Side-chain preferences of a minibinder against N-acetylneuraminate epimerase 2

The most distinctive residue at this site is a target lysine with an aspartate and a glutamate close by, so a binder side chain that approaches it meets both signs of charge. The target is N-acetylneuraminate epimerase 2 from Escherichia coli O6:H1, and the binder is an 88-residue minibinder. All structures here, and every gain or loss in binding, come from computation and have not been checked by experiment.

Target sequence: SVLPETPVPFKSGTGVIDNDTVYIGLGSAGTAWYKLDTQAKDKRWTALAAFPGGPRDQATSAFIDGNLYVFGGIGKNSEGLTQVFNDVHKYNPKTNSWVKLMSHAPMGMAGHVTFVHNGKAYVTGGVNQNIFNGYFEDLNEAGKDSTAIDKINAYYFDKKAEDYFFNKFLLSFDPSTQQWSYAGESPWYGTAGAAVVNKGDKTWLINGEAKPGLRTDAVFELDFTGNNLKWNKLAPVASPDGVAGGFAGMSNDSLIFAGGAGFKGSRENYQNGKNYAHEGLKKSYSADIHLWHNGKWDKSGELSQGRAYGVSLLWNNSLLIIGGEAAGGKAVTDSVLISVKDNKVTVQN

Starting binder: MRGVENVTDFYSYEEVEELMKDVARLKASKVKGSEDIKRRAQEILEKYIEKLEDYVKSQEEKGNSLDFDDLMSLYLEFGKELEKLEAE

Predicted starting complex, target first:
Amino acid sequence: SVLPETPVPFKSGTGVIDNDTVYIGLGSAGTAWYKLDTQAKDKRWTALAAFPGGPRDQATSAFIDGNLYVFGGIGKNSEGLTQVFNDVHKYNPKTNSWVKLMSHAPMGMAGHVTFVHNGKAYVTGGVNQNIFNGYFEDLNEAGKDSTAIDKINAYYFDKKAEDYFFNKFLLSFDPSTQQWSYAGESPWYGTAGAAVVNKGDKTWLINGEAKPGLRTDAVFELDFTGNNLKWNKLAPVASPDGVAGGFAGMSNDSLIFAGGAGFKGSRENYQNGKNYAHEGLKKSYSADIHLWHNGKWDKSGELSQGRAYGVSLLWNNSLLIIGGEAAGGKAVTDSVLISVKDNKVTVQN
Amino acid sequence: MRGVENVTDFYSYEEVEELMKDVARLKASKVKGSEDIKRRAQEILEKYIEKLEDYVKSQEEKGNSLDFDDLMSLYLEFGKELEKLEAE
Repeated sequence: SVLPETPVPFKSGTGVIDNDTVYIGLGSAGTAWYKLDTQAKDKRWTALAAFPGGPRDQATSAFIDGNLYVFGGIGKNSEGLTQVFNDVHKYNPKTNSWVKLMSHAPMGMAGHVTFVHNGKAYVTGGVNQNIFNGYFEDLNEAGKDSTAIDKINAYYFDKKAEDYFFNKFLLSFDPSTQQWSYAGESPWYGTAGAAVVNKGDKTWLINGEAKPGLRTDAVFELDFTGNNLKWNKLAPVASPDGVAGGFAGMSNDSLIFAGGAGFKGSRENYQNGKNYAHEGLKKSYSADIHLWHNGKWDKSGELSQGRAYGVSLLWNNSLLIIGGEAAGGKAVTDSVLISVKDNKVTVQN
Repeated sequence: MRGVENVTDFYSYEEVEELMKDVARLKASKVKGSEDIKRRAQEILEKYIEKLEDYVKSQEEKGNSLDFDDLMSLYLEFGKELEKLEAE
């Protein structure tokens, strides 16, 4: 492990880095948050004040102007029902305290991505809150009625991708006003569980799922260099079924994509008219490391263990991966560092 | 969504096991027929419950999540056995 192992098995949470301090929390850590000073002589994870919004999976976070912001996620509401949230919480490191902001995104945020540009948080992707929350509400109302449960599950999985309405809007959150604004939209489609990396005026969204159980190999580039945001579609990753929950980063101007979970054969099933494309397929966890070079993706290395849904951070001119889930959905505690020199991948465990 | 695939991302092992048992008990209780058919429906239910308990125990011991498709496969097999019984 490049950093000390996380205090608990850690998957489906979120993390940020501010200068040399790493913050991670939520997911399988429940309401816990931790920080680690990467420059300390004796590196260790230190517990922070617990998140007041309850446990959340697939929330995202951003560190802006000295504060940590947490966006949405999946958790339980006050009635104990699973739902997607659209709320925002702020953590102040100076006081070690949380506050729930009086600010709500115009849609729910789960499986979305977040990146920072010019002092604002940008959010795109994720599941449709109404469809996701409705599924769990219907299951709760069905109770033990097996006929109703069977029908609800059939409706949820047996639809074409466009009928899930995954979010394709780009939203911005301004910390100074705590308001949300329209910032554009994808000209293609929304995804859930894409990997994201931002550097300078460019952000890359890599893979994700287009519907429950169907991943995509697509790569989208958001370019803020000009006066208007420009969306570009890059060559796909050379793994046509795709993955969700992968890891994205950069080292020496080389764009890196690693890991993720998927269902091999699902793309072909869907193309053949099977909307429940992953039915009967085993979830796989990729160990592949891909590099973008000369307009294409090449597999250039392997992780020692396939994993998904951990935290991706840019640290030491490299991609730092913390935690995730491995085969069986088992949460892990180690961190891995992926660096690139002369198009050669080095993996530190 | 990953969480729908890994059921124990949202529910405890105990919550899933108890729900699946209760759903199965209700389904078996609705089987129509003779007292012999009703008794055999209860035998089918007991076999399903044993398989479910073994699955949940095995996954929990390994530190694995409960997989939605595994749970549904066990349940659908149970359902087909009840349908076959009612067709007699």

Each step makes one edit to the incumbent, meaning the best design so far.

Step 1 is D9N, and in the prediction this change seems to hurt. Binder D9, in the N-terminal loop, forms a salt bridge with that lysine, target K11, while lying near the target's D57 and E325. The amide variant has no reliable pose, which suggests that the bridge is worth more than relief from the nearby acids. D9 stays.

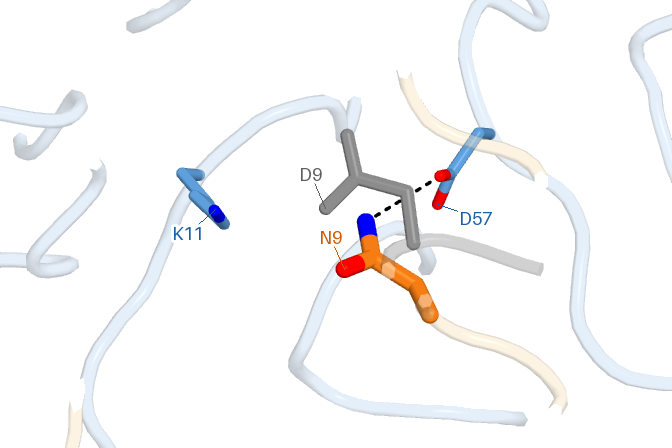
D9N beside target K11 and D57, with the old side chain in gray, the new one in orange and target residues in blue. Throughout, dashed lines are the polar contacts of just the one model drawn; the description keeps to bonds found in a majority of the models.

In step 2, the D22N variant is predicted to bind less avidly than the incumbent. D22, on binder helix 1, lies against target K144 and pairs with its charge. Asparagine has much the same shape, yet the variant cannot be placed with confidence, so the missing charge is the likely cause. The edit is dropped.

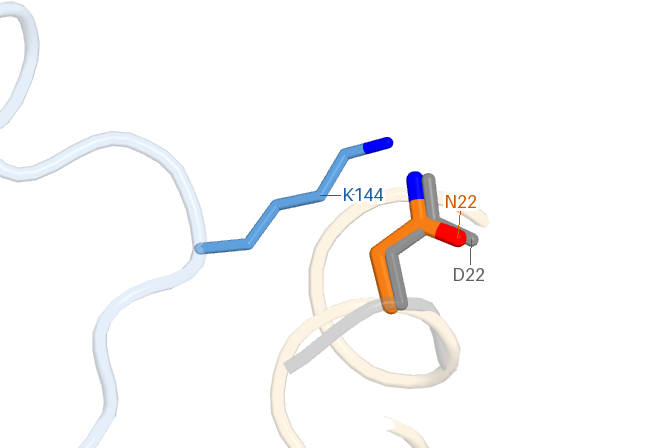
D22N near target K144, with the variant laid onto the earlier design's pose.

For step 3, the model suggests that N6K leaves affinity far lower than before. Binder loop residue N6 hydrogen-bonds to target K283 and E325, as an amide can by both accepting and donating. With lysine, no dependable binding mode emerges, perhaps because a long cation sits badly beside K283. The starting design remains the incumbent.

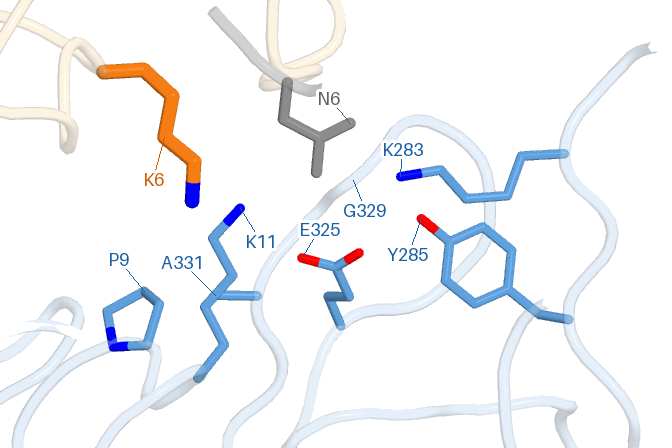
N6K overlaid on the earlier pose, among target residues including K11, K283 and E325.

With S73N in step 4, the modelled complex seems more tightly bound. Serine at this spot on binder helix 3 makes no lasting contact. Asparagine hydrogen-bonds to the backbone of target G280 and L281 and rests against G280, probably thanks to its extra reach. Binder M72 also gains contact with target N153. The S73N design becomes the incumbent.

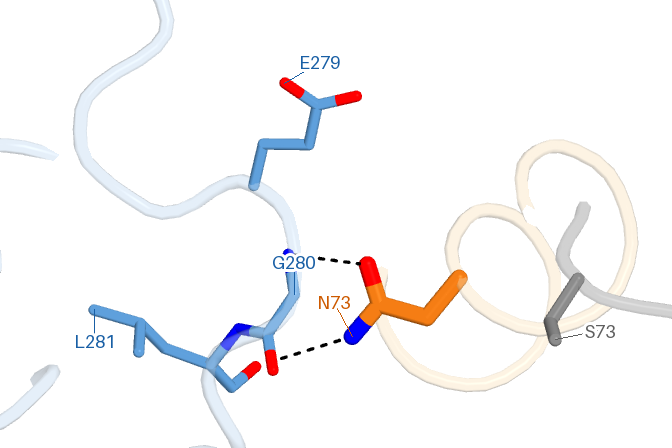
S73N next to target E279, G280 and L281.

Step 5 is E5K, which is predicted to make the binder bind far worse. Binder E5, in the N-terminal loop, forms salt bridges with target R215 and K283, although target E209 is also close. Reversing the charge would turn those attractions into repulsions, a plausible reason why the variant finds no convincing pose. E5 is kept.

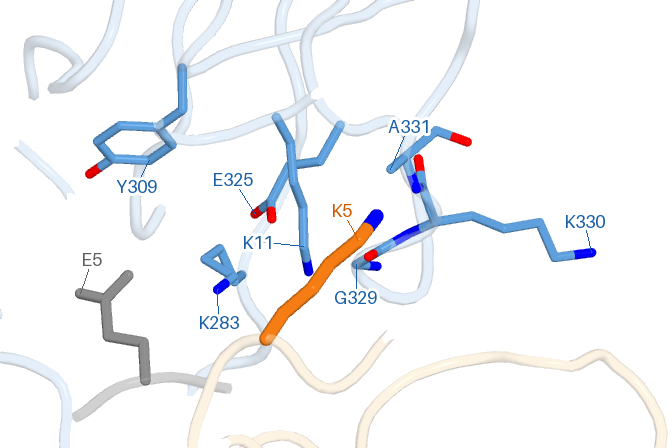
E5K overlaid on the earlier pose, with target residues including K11, K283, Y309 and E325.

In step 6, the computed interaction of the K27S variant loses a great deal of strength against the incumbent. K27, on binder helix 1, reaches target D150 to make a salt bridge. Serine is short and neutral, so it presumably cannot replace that link, and the binder's placement becomes uncertain. The lysine stays.

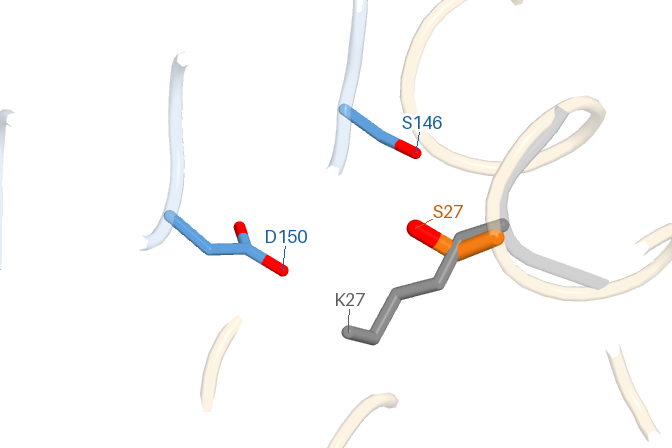
K27S near target S146 and D150, with the variant laid onto the earlier pose.

Step 7, the R2F change, seems to help predicted binding. Binder R2 hydrogen-bonds to target S12, touches Q58 and Y309 and pairs with E325, but it also sits near the positive K11. Phenylalanine lies against a different patch, target Y156 and P212. Binder V4 loses contact with target F132, while binder E5 is no longer close to target E209. Nonpolar packing and less charge repulsion may outweigh the lost contacts. R2F is carried forward with S73N.

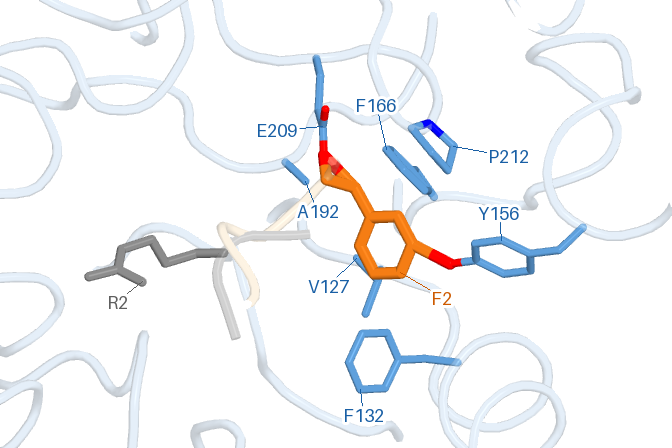
R2F with target residues including F132, Y156 and P212, the old binder laid onto the new pose.

In step 8, the N6D variant is expected to bind far less avidly than the incumbent. Binder N6 only grazes target K11 in this design, and aspartate gains a salt bridge with target K283, so the contacts do not explain the loss. Since lysine also fares badly here, this patch of mixed charges may prefer a neutral side chain. N6 is retained.

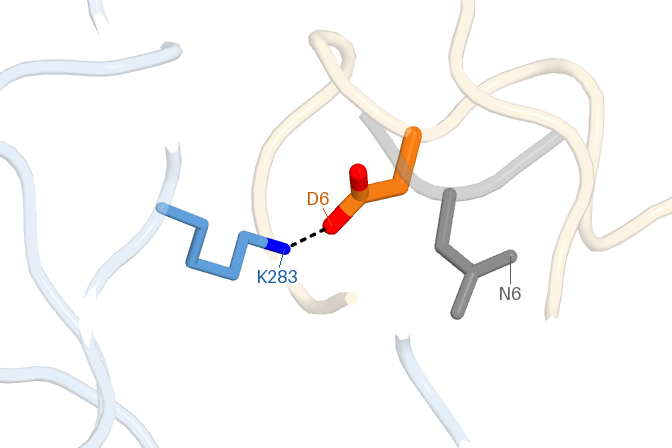
N6D beside target K283, with the old binder laid onto the new pose.

For step 9, the model suggests that L76F lowers affinity. Both side chains, on binder helix 3, lie against target Y276 and E279. With phenylalanine, however, binder M72 loses target N153 and binder K80 loses its salt bridge to target E279. The bulkier ring may disturb how the helix sits without finding a new partner. Leucine stays.

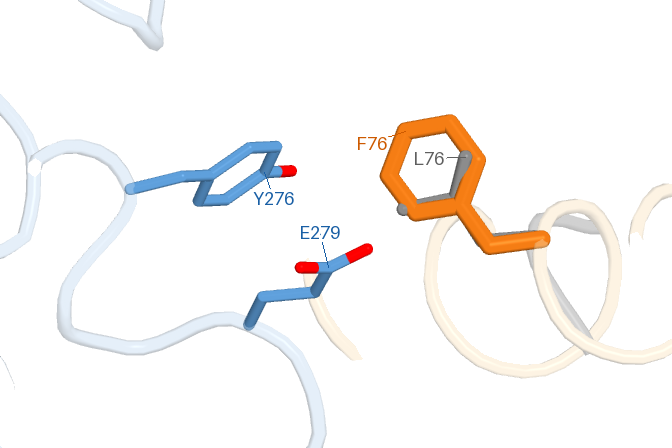
L76F against target Y276 and E279.

With S65R in step 10, the predicted complex seems far more loosely bound. S65, in the binder loop before helix 3, hydrogen-bonds to target K11 and the backbone of G329. Arginine makes a hydrogen bond to target Y285 and a backbone one to G328, and touches G329, but it brings its charge close to K283. The pose shifts, and binder L19 and V23 lose contact with target K144 and I149, respectively. A small neutral residue probably fits better between these lysines, and the edit is discarded.

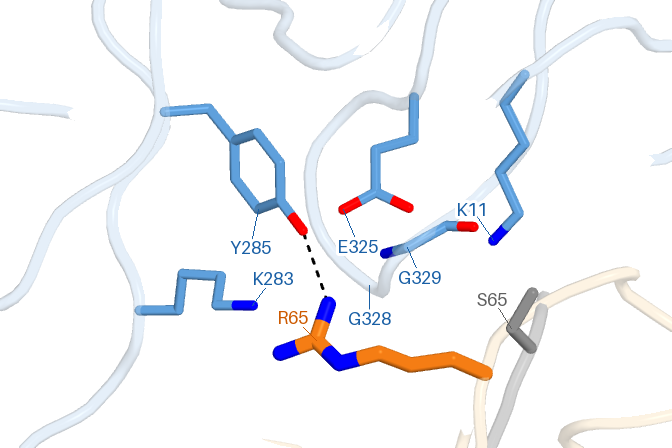
S65R among target K11, K283, Y285, E325, G328 and G329.

Step 11 is K27N, which makes computed binding far worse. In the incumbent, binder K27 leans on target S146 as well as pairing with D150. Asparagine, like serine earlier, gives no trustworthy pose. Both results point to a need for a long, positive side chain, and K27 stays.

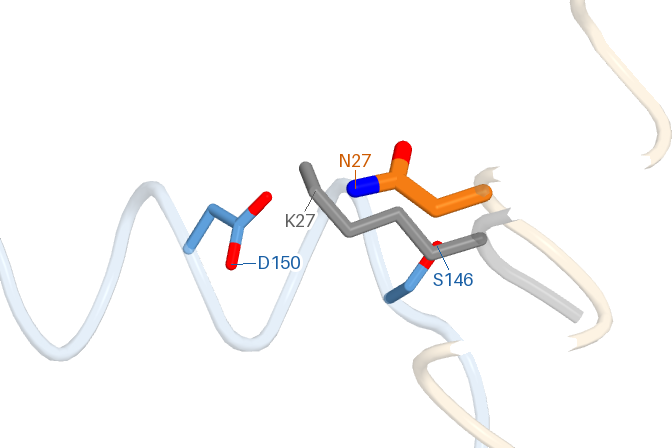
K27N next to target S146 and D150.

In step 12, the modelled interaction of the N73Q variant loses strength against the incumbent. Glutamine keeps the amide but gives up the hydrogen bonds to the target's G280 and L281 backbone. Other losses include the binder's K30 hydrogen bond to target T147 and its D67 salt bridge to target K283. With serine apparently too short and glutamine too long, reach seems to matter here. N73 is kept.

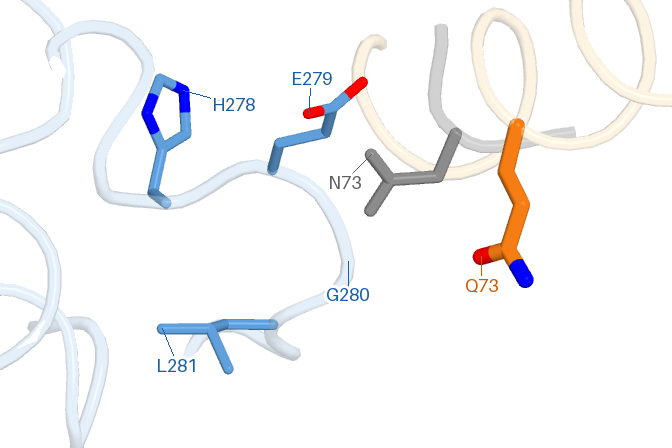
N73Q beside target H278, E279, G280 and L281.

For step 13, the model suggests that L26D leaves affinity far higher than before. L26, on binder helix 1, rests against target D145. Aspartate instead sits against target S146 and hydrogen-bonds to both its side chain and its backbone. S146 lies at the start of a target helix, where exposed backbone NH groups tend to welcome a carboxylate, and that may outweigh the like charge of D145. L26D joins R2F and S73N in the incumbent.

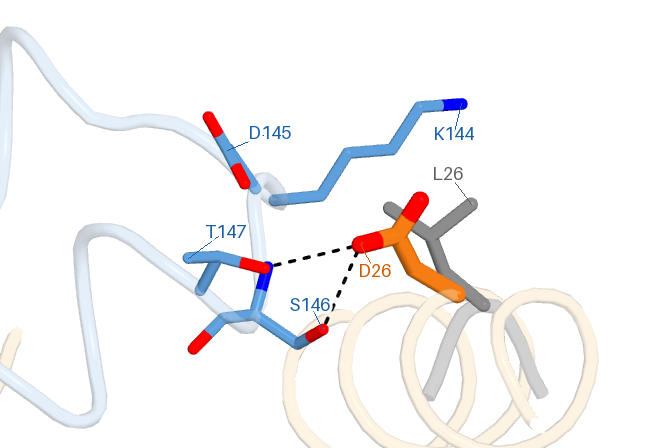
L26D with target K144, D145, S146 and T147.

Step 14, the D9K change, seems to do essentially nothing to predicted binding. The binder trades its salt bridge with target K11 for one with D57 and adds a hydrogen bond to the backbone of target G27. Elsewhere, binder M1 gains packing while binder N6 loses its hydrogen bond to target E325. Taken with D9N, this suggests that either charge can find a partner where a neutral amide does less well. The incumbent keeps D9.

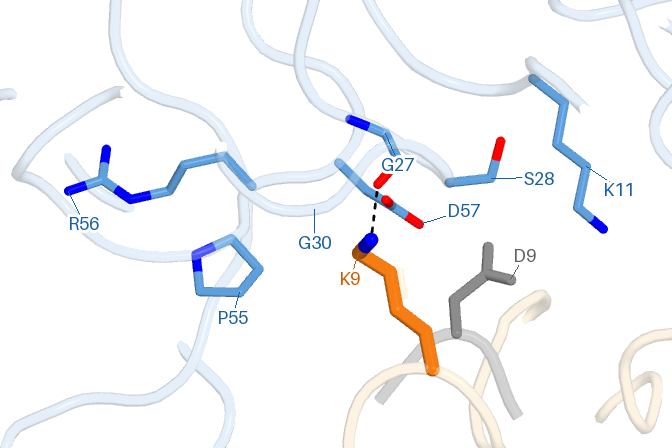
D9K among target residues including K11, G27 and D57.

In step 15, the K80G variant is predicted to bind about as well as the incumbent. K80, on binder helix 3, forms a salt bridge with target E279, whereas glycine makes no persistent contact. That bridge apparently adds little, as is common for ion pairs open to water. The edit is not adopted.

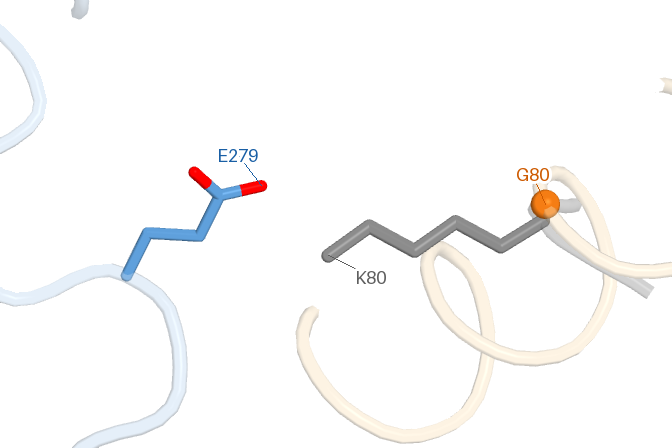
K80G near target E279.

With F10M in step 16, the modelled complex seems just as tightly bound. Binder loop residue F10 lies across target D57, I74, G75 and K76, with a backbone hydrogen bond to K76. Methionine touches target T82 instead. Binder K62 gains a backbone hydrogen bond to target K330, while binder S65 loses its bond to target K11. These changes may offset one another, though the contacts alone do not explain the tie. F10 remains.

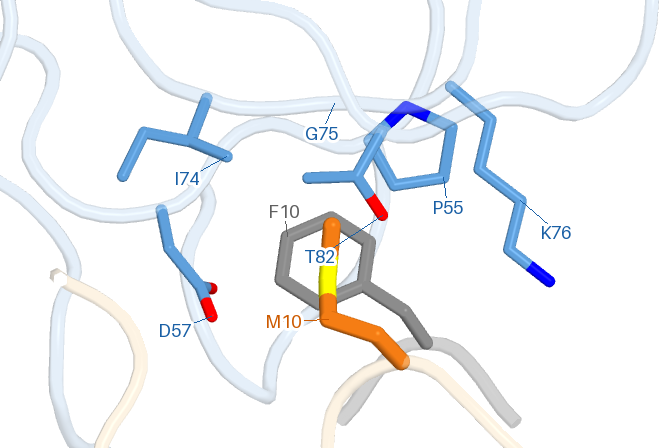
F10M with target residues including D57, I74, G75, K76 and T82.

Step 17 is K62N, and the binder is predicted to bind no differently. Lysine and asparagine at this position on binder helix 2 both only brush target K330, so there is probably little to gain or lose. The incumbent is unchanged.

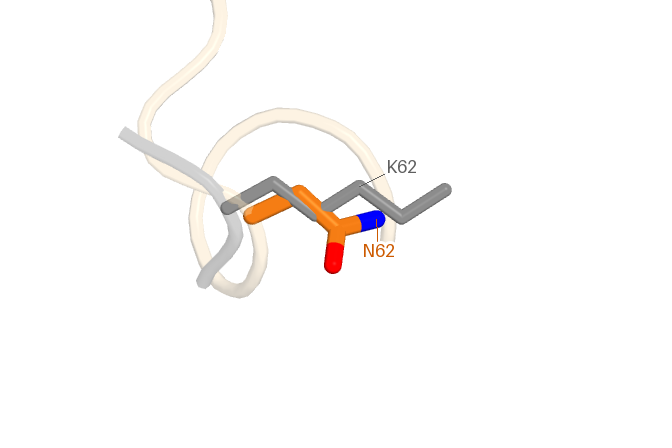
K62N, with no target residue close enough to be drawn.

The best design overall carries R2F, L26D and S73N. It is predicted to bind far better than the start, and its interface is modelled with confidence.

Final binder: MFGVENVTDFYSYEEVEELMKDVARDKASKVKGSEDIKRRAQEILEKYIEKLEDYVKSQEEKGNSLDFDDLMNLYLEFGKELEKLEAE

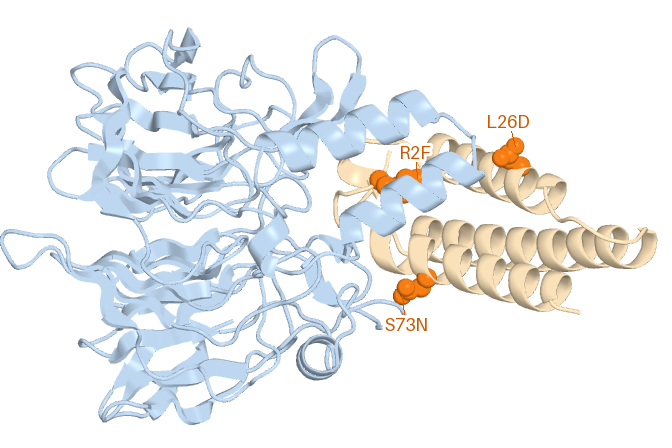
The whole final complex, with the target in pale blue, the binder in pale orange and the side chains changed by R2F, L26D and S73N as orange spheres.

On binder helix 1, the predictions favor polar partners for the target stretch from K144 to D150: an acid at position 22 near K144, an aspartate at 26 to hydrogen-bond with S146, and a lysine at 27 for D150. On helix 3, they favor asparagine at 73 for the target's G280 and L281 backbone, and leucine at 76 against Y276 and E279. In the binder's loops, they favor glutamate at 5 for target R215 and K283, small neutral hydrogen-bonding residues at 6 and 65, and a charge of either sign at 9. Phenylalanine is preferred to arginine at 2, although its packing is not among the final model's contacts, so the reason is less secure.

Binder positions 10, 62 and 80 tolerate the substitutions tried. The predictions argue against reversing the charge at 5, neutralizing 9, 22 or 27, putting a charge at 6 or an arginine at 65, and going larger than asparagine at 73 or leucine at 76.